# Side-chain swaps in a minibinder against ClpS

The target is ClpS, the adaptor of the ATP-dependent Clp protease, from a Bacteroidales bacterium.

Target sequence: MKTSPKKQENIHISNRTEHCLILHNDSKNTFEFIIESLVDLCHHDPYQASQCALIAHYKGKCDIKKGMLEDLELLVKSFNKRGIVVTIE

The site is mostly helical, taking in target F31, E32 and I35 and a stretch from P46 to K59 that includes Q51, L54, I55, H57 and Y58. Target loop residues S27, N29 and T30 and the strand residue K61 complete it.

The starting design is a helical minibinder of 90 residues: GKKLSKKEQKKMKKKNSRTMRRIIKRYAEETGKSSKEIAEALKKFLEKYGGELDEEAMEELMDEDAEPLSESEESLYRIFKPFLDSLFAQ

Structure prediction before any mutation:
């Protein structure tokens, strides 16, 4: 019996290091929209979401989620679609 | 990505700071706390994260003549209220 090779070609083994998603203060979005997006996309509770929004507003940026690069890249696309500026470090 | 000009960034920052002022006014009215008391608590919180409220921001947050929250901002206030409560809770 021949065994099928594993579907390894779709595994991302080069990005095992945790990265950080960073919310930046921007000029287009209200607190309400930012908070709503943090809850929707990052699953913050309202307490976390309001903290992050305030920190980003007054400090200029706030770490909002840690994770694997692949996962955070999907979040970047989702936030960008809403017009919200985030980056990965 | 495109970056907004310094003027555009400053204008939006001021709009959101005015929203925070309205939230603080509403919280002060509901709780009986002064706007100064609330602004000082927020300043202390932000300092823990390397942020800072300068004198201009503090004066804006304590502005007694702030407009009341709009109907569309009511849900935003309910989101912020537990956070503000936590600044004063044990």
């Amino acid at each position: 019996m021949k065994t099928s090779p594993k579907k390894q070609e779709n595994i991302h083994i080069s990005n095992r290091t945790e990265h950080c998603l960073i919310l930046h203060n921007d000029s287009k979005n209200t607190f309400e929209f930012i908070i709503e997006s943090l809850v929707d996309l990052c699953h913050h509770d309202p307490y976390q979401a309001s903290q992050c929004a305030l920190i980003a507003h007054y400090k200029g940026k706030c770490d909002i989620k840690k994770g694997m690069l692949e996962d955070l890249e999907l979040l970047v696309k989702s936030f960008n679609k809403r017009g919200i500026v985030v980056t990965i470090e | 990505g495109k970056k907004l000009s310094k003027k555009e960034q400053k204008k939006m920052k001021k709009k959101n700071s005015r929203t925070m002022r309205r939230i603080i006014k509403r919280y002060a009215e509901e709780t009986g706390k002064s706007s100064k008391e609330i602004a000082e608590a927020l300043k202390k919180f932000l300092e823990k994260y390397g942020g800072e409220l300068d004198e201009e921001a503090m004066e804006e947050l304590m502005d007694e003549d702030a407009e009341p929250l709009s109907e569309s901002e009511e849900s935003l206030y309910r989101i912020f209220k537990p956070f503000l409560d936590s600044l004063f809770a044990q």

All structures and binding effects described here are predicted by computation, and none is measured in the laboratory. Each variant is compared with the baseline, the best design up to that point.

## E8Q/S17L

E8Q/S17L is predicted to be strongly deleterious, and the starting design remains the baseline. Both swaps lie in binder helix 1, where E8 only grazes target S27 and S17 hydrogen-bonds to target H57. The variant cannot be placed reliably on the target, so its contacts are unknown. Leucine is bulkier than serine and lacks its hydroxyl, making S17L the likelier culprit, though the swaps are not separated.

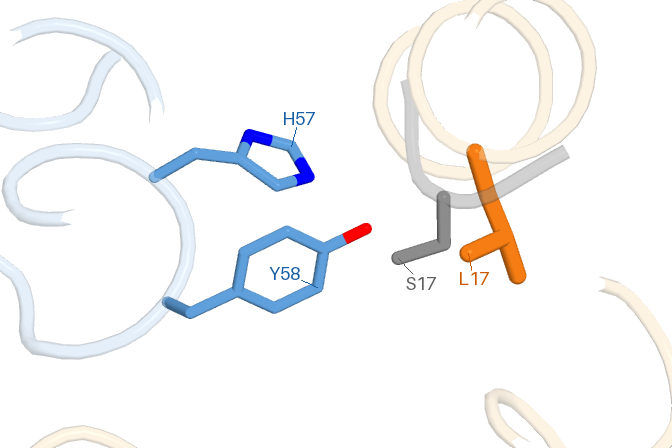
Binder S17L beside target H57 and Y58, with the old side chain in gray, the new one in orange and target residues in blue. Each close-up shows one of several predicted models, with close polar atoms joined by dashes; some don't hold up in repeat predictions, and the text doesn't count them.

## M12E/G50D

M12E/G50D outperforms the starting design in silico and becomes the baseline. In binder helix 1, M12 lies against target S27 and K28, while E12 keeps only the S27 contact. Binder loop position 50 skims target K59 as either glycine or aspartate. Both new acids are near target lysines, so general charge attraction may help, but no salt bridge appears and neither swap can take sole credit.

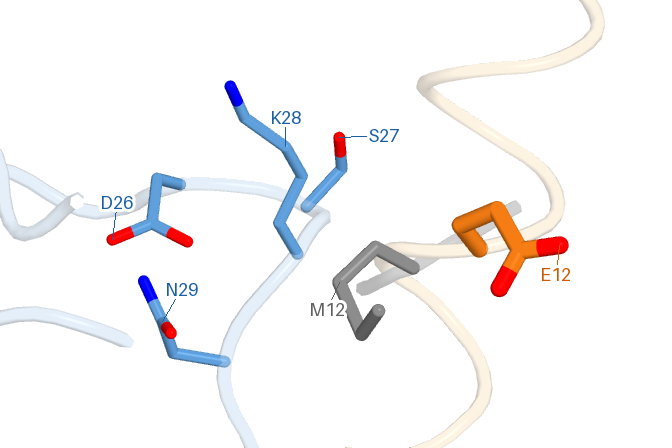
Binder M12E with target D26, S27, K28 and N29.

## M20T

M20T ranks worse and is dropped. The methionine in binder helix 1 reaches target L54, whereas threonine rests against target Y58 instead. This single swap suggests that a long, flexible, nonpolar side chain covers the leucine in a way that a short, branched, polar one cannot.

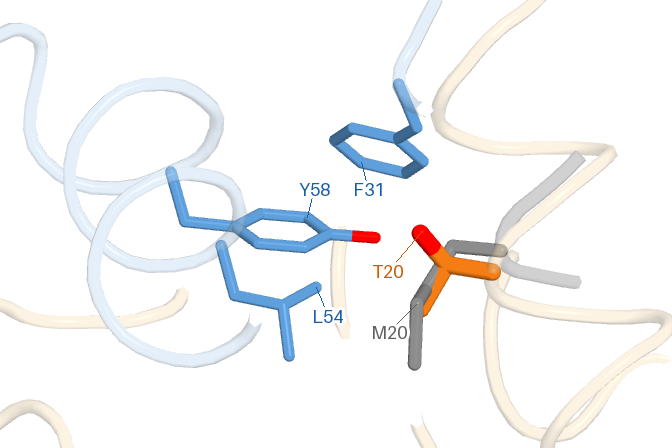
Binder M20T with target F31, L54 and Y58.

## K13H/E52Q

K13H/E52Q is predicted to be neutral, so the baseline stands. In binder helix 1, K13 contacts target S27, and the histidine meets target H57 instead. Binder loop residue 52 brushes target Y58 before and after. Unless the effects cancel, neither charge seems essential.

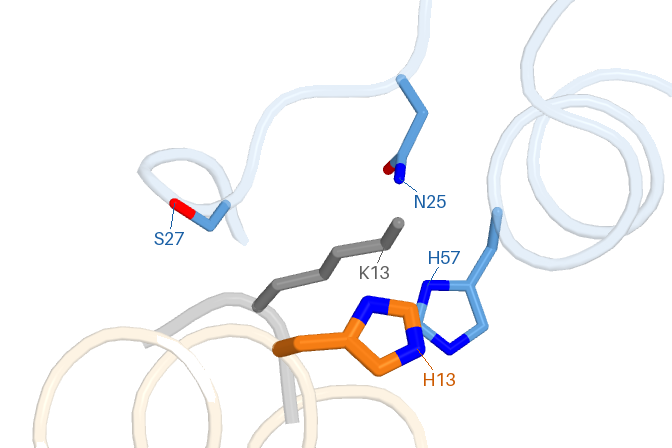
Binder K13H with target N25, S27 and H57.

## S17A

S17A is expected to reduce affinity and is not kept. In the baseline, this helix 1 serine hydrogen-bonds to target H57 through both its side chain and its backbone. Alanine loses that bonding and hardly reaches the histidine. Since the swap removes only a hydroxyl, it is good evidence that this polar group helps hold helix 1 against the target.

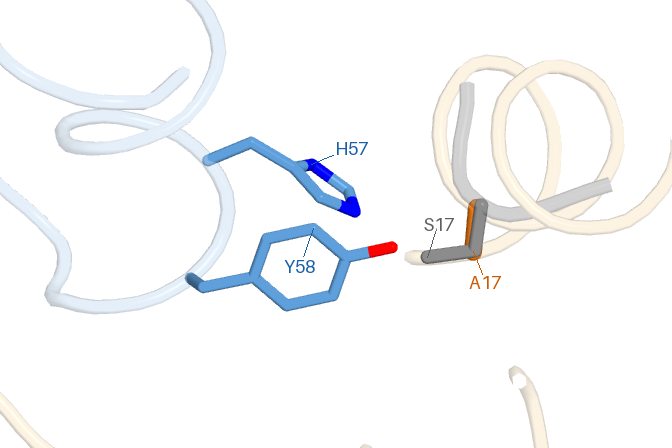
Binder S17A beside target H57 and Y58.

## N16M/L46Y

N16M/L46Y ranks far worse and is discarded. N16 in binder helix 1 hydrogen-bonds to the backbone of target N29 and F31 and sits against target T30 and F31. L46 in binder helix 2 lies on target I55 and Y58. The variant yields no dependable binding geometry. Methionine cannot reproduce the amide's hydrogen bonds, and tyrosine may crowd a spot that fits leucine, so either could be responsible.

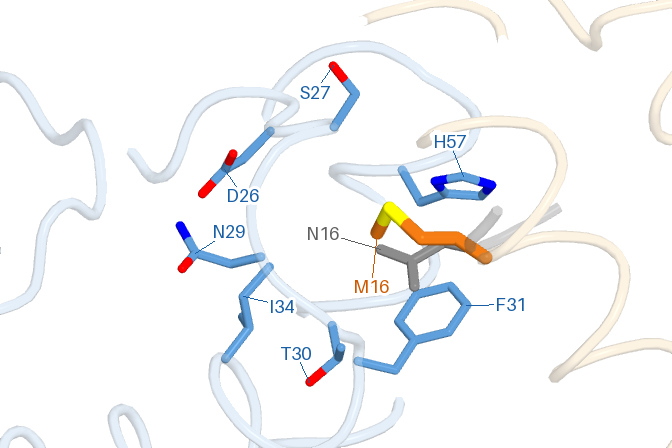
Binder N16M with target D26, S27, N29, T30, F31, I34 and H57.

## E12H/F45V

E12H/F45V underperforms in silico, leaving the baseline in place. Binder H12 keeps the glutamate's contact with target S27, adds a hydrogen bond to its backbone and reaches target K28. In binder helix 2, however, F45 spans target Q51, L54 and I55, while valine only just reaches Q51. Binder Y49 gains a hydrogen bond to target Q51. Lost nonpolar coverage plausibly outweighs the new bonds, although removing the acid at binder position 12 could also contribute.

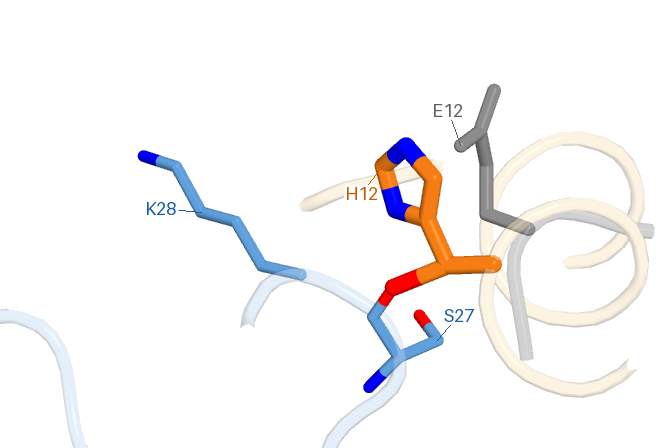
Binder E12H beside target S27 and K28.

## K13R/S72E

K13R/S72E is predicted to be beneficial, and both swaps enter the baseline. Binder R13 trades the lysine's contact with target S27 for glancing ones with target N25, S27 and H57. Position 72, in binder helix 4, stays at the fringe of target E32. Elsewhere, binder M20 gains target F31, binder L46 gains a contact and a backbone hydrogen bond with target K59, and binder L53 loses target Y58. The swapped residues' own contacts do not explain the gain, which may reflect a small change in how the binder sits.

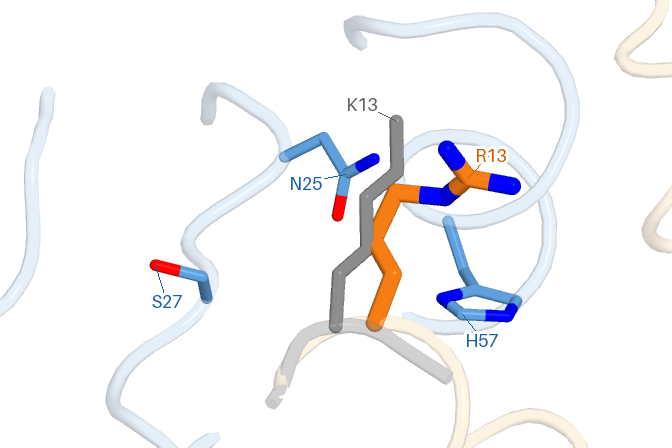
Binder K13R with target N25, S27 and H57.

## D50W/L61Y

D50W/L61Y is predicted to be harmful and is set aside. Tryptophan in the binder loop touches target K59 as faintly as aspartate does, so its large ring buys no evident packing. In binder helix 3, L61 rests on target Y58, but tyrosine makes no lasting contact with the target. Binder L42 picks up target Y58 instead. The cost could come from the lost leucine contact, the lost charge or both.

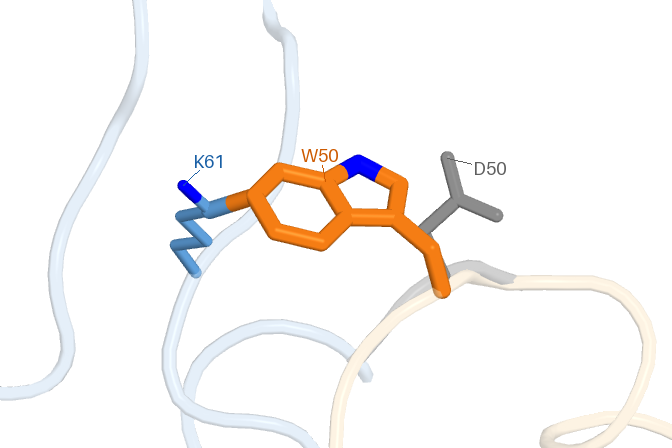
Binder D50W beside target K61.

## S17E/I79K

S17E/I79K is expected to reduce affinity sharply and is not adopted. Binder E17 still hydrogen-bonds to target H57 and also presses against it. In binder helix 4, K79 keeps the isoleucine's contact with target P46 and adds target I35 and a backbone hydrogen bond to target S50. Binder L53 and S86 gain target Y58 and Y47, respectively.

However, binder L42 and L46 both lose target L54, and binder M20 loses target Y58. Longer, charged side chains may be costly to bury and may displace the nonpolar core of the interface. A hydrogen bond to target H57 is evidently not enough by itself.

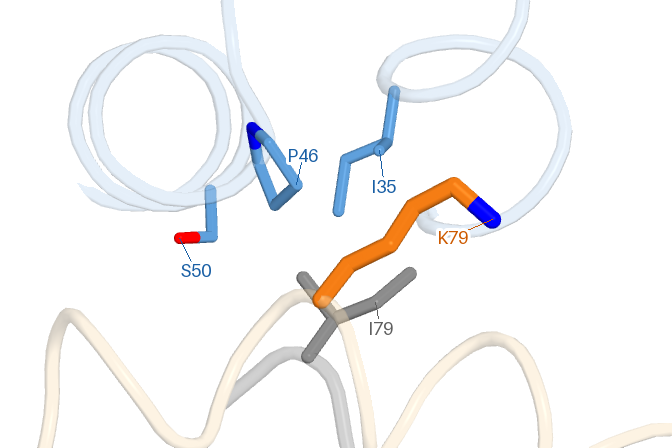
Binder I79K with target I35, P46 and S50.

## R13K/F45Q

R13K/F45Q underperforms the baseline by a wide margin in silico and is dropped. Of the arginine's light contacts, binder K13 retains only target H57. Binder Q45 gives up the phenylalanine's contact with target I55 for a hydrogen bond to target Q51, which binder Y49 also engages. Binder L53 regains target Y58, but binder M20 loses target F31, and binder L42 and L46 lose target L54.

Lysine serves at position 13 in earlier baselines, which points toward F45Q without isolating it. As with F45V, new hydrogen bonds do not appear to compensate for the missing ring.

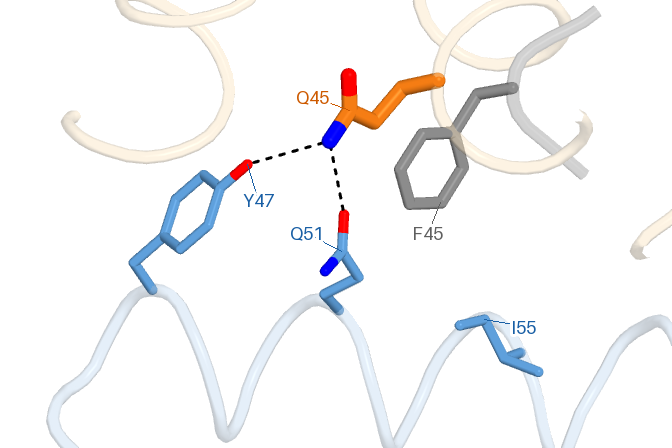
Binder F45Q with target Y47, Q51 and I55.

## F83L

F83L is expected to enhance affinity and is carried into the baseline. In binder helix 4, leucine contacts target Q51 and L54 just as phenylalanine does. The gains lie elsewhere: binder F80 reaches target F31, binder L53 settles on target Y58, and binder E52 forms a backbone-to-backbone hydrogen bond with target K59. The smaller side chain may let the binder seat more closely while still covering the nonpolar surface.

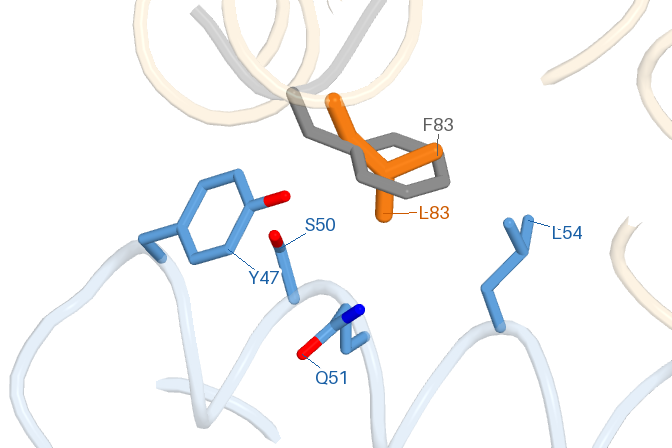
Binder F83L with target Y47, S50, Q51 and L54.

## F80W

F80W ranks worse, so the phenylalanine stays. In binder helix 4, either ring contacts target F31, I35, S50 and L54, and with tryptophan binder F45 also reaches target L54. However, binder L53 and L61 lose target Y58, and binder E52 loses its backbone bond to target K59. The larger ring probably props the binder away from that side of the site.

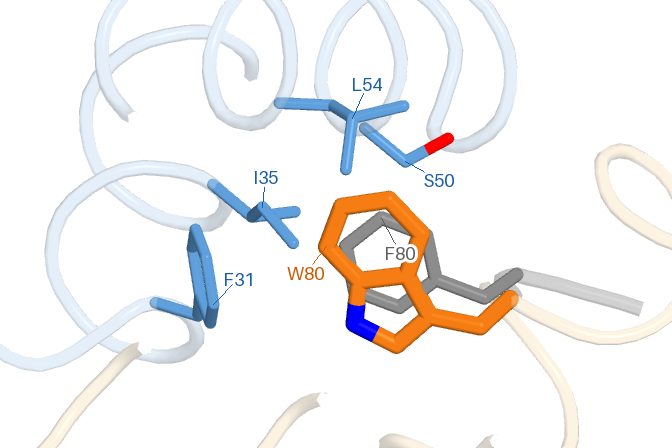
Binder F80W with target F31, I35, S50 and L54.

## D50S/D54E

D50S/D54E is predicted to be harmless but offers no gain, and the baseline is unchanged. In the binder loop, D50 grazes target K59 and K61, and serine only K59. Binder E54 preserves the aspartate's backbone-to-backbone bond with target Y58 and also leans on that residue. Binder L83 gains target S50, while binder E52 loses its bond to target K59. The tolerance fits a loop that binds largely through its backbone, and argues against an essential charge at binder position 50.

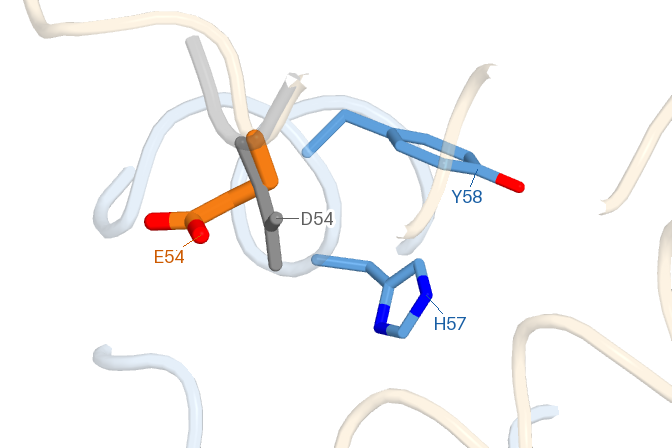
Binder D54E beside target H57 and Y58.

## L46W

L46W is predicted to be severely deleterious and is discarded. Tryptophan in binder helix 2 keeps the leucine's contacts with target I55, Y58 and K59, including the backbone hydrogen bond to K59. The only visible loss is between binder L42 and target L54, which hardly explains so large an effect. Crowding is a reasonable inference, and it would also fit the earlier variant containing L46Y.

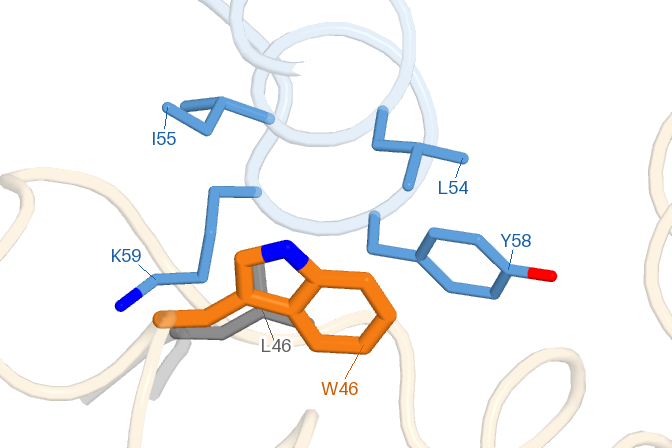
Binder L46W with target L54, I55, Y58 and K59.

## A57L/L76Q

With A57L/L76Q the design ranks worse, and neither swap is kept. In binder helix 3, L57 adds target H57 to the alanine's contact with target Y58. In binder helix 4, Q76 stays against target F31 and E32, as leucine does, and hydrogen-bonds to the E32 backbone. Binder S75 also bonds to target E32, and binder L83 gains target Y47.

Against this, binder M20 loses target Y58, binder L42 loses target L54, and binder E52 loses its bond to target K59. Either extra bulk beside the target's tyrosine or a polar group beside its phenylalanine could unsettle the fit.

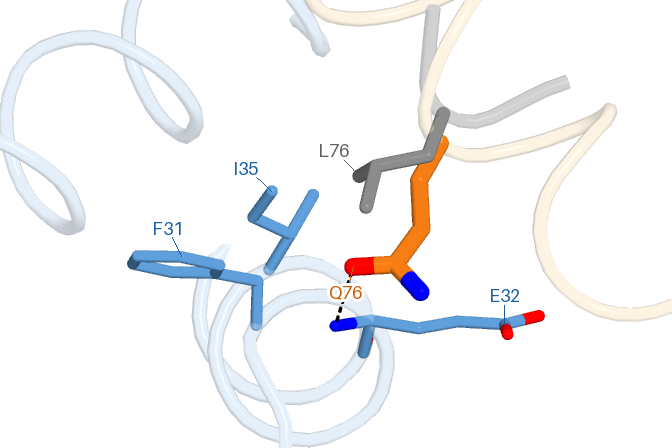
Binder L76Q with target F31, E32 and I35.

## The resulting design

The best design carries M12E/K13R/G50D/S72E/F83L. It ranks far better than the starting design, and its interface is predicted with confidence. Of these swaps, only F83L is tested alone.

Final sequence: GKKLSKKEQKKERKKNSRTMRRIIKRYAEETGKSSKEIAEALKKFLEKYDGELDEEAMEELMDEDAEPLSEEEESLYRIFKPLLDSLFAQ

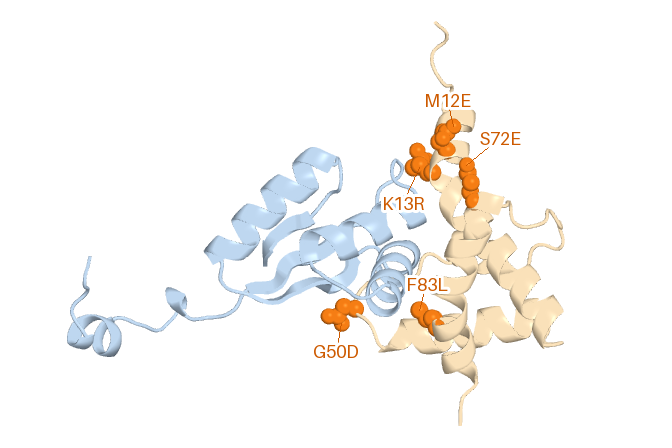
The whole final complex, with the target in pale blue, the binder in pale orange and the side chains that differ from the start as orange spheres.

## What the target wants from a binder

The predictions favor well-fitted nonpolar side chains over target F31, I35, L54, I55 and Y58. Single swaps support a long methionine at binder position 20, leucine over tryptophan at 46, phenylalanine over tryptophan at 80, and leucine over phenylalanine at 83. Paired swaps suggest, less firmly, keeping binder F45, L61, L76 and I79. Binder L42 adds to the cover on target L54, a contact lost in several poorer variants.

The favored polar contacts are binder S17 with target H57, binder N16 with the backbone of target N29 and F31, and the backbone of binder residues 46 to 54 with target Y58 and K59. The evidence is most direct for the serine's hydroxyl. Binder positions 13, 50, 52 and 54 appear more tolerant of polar replacements.

The predictions argue against enlarging side chains that already fit, putting charges into the nonpolar patch, or trading nonpolar coverage for an extra hydrogen bond. A swap can keep or add local contacts and still rank worse, so its effect on the rest of the interface deserves equal attention.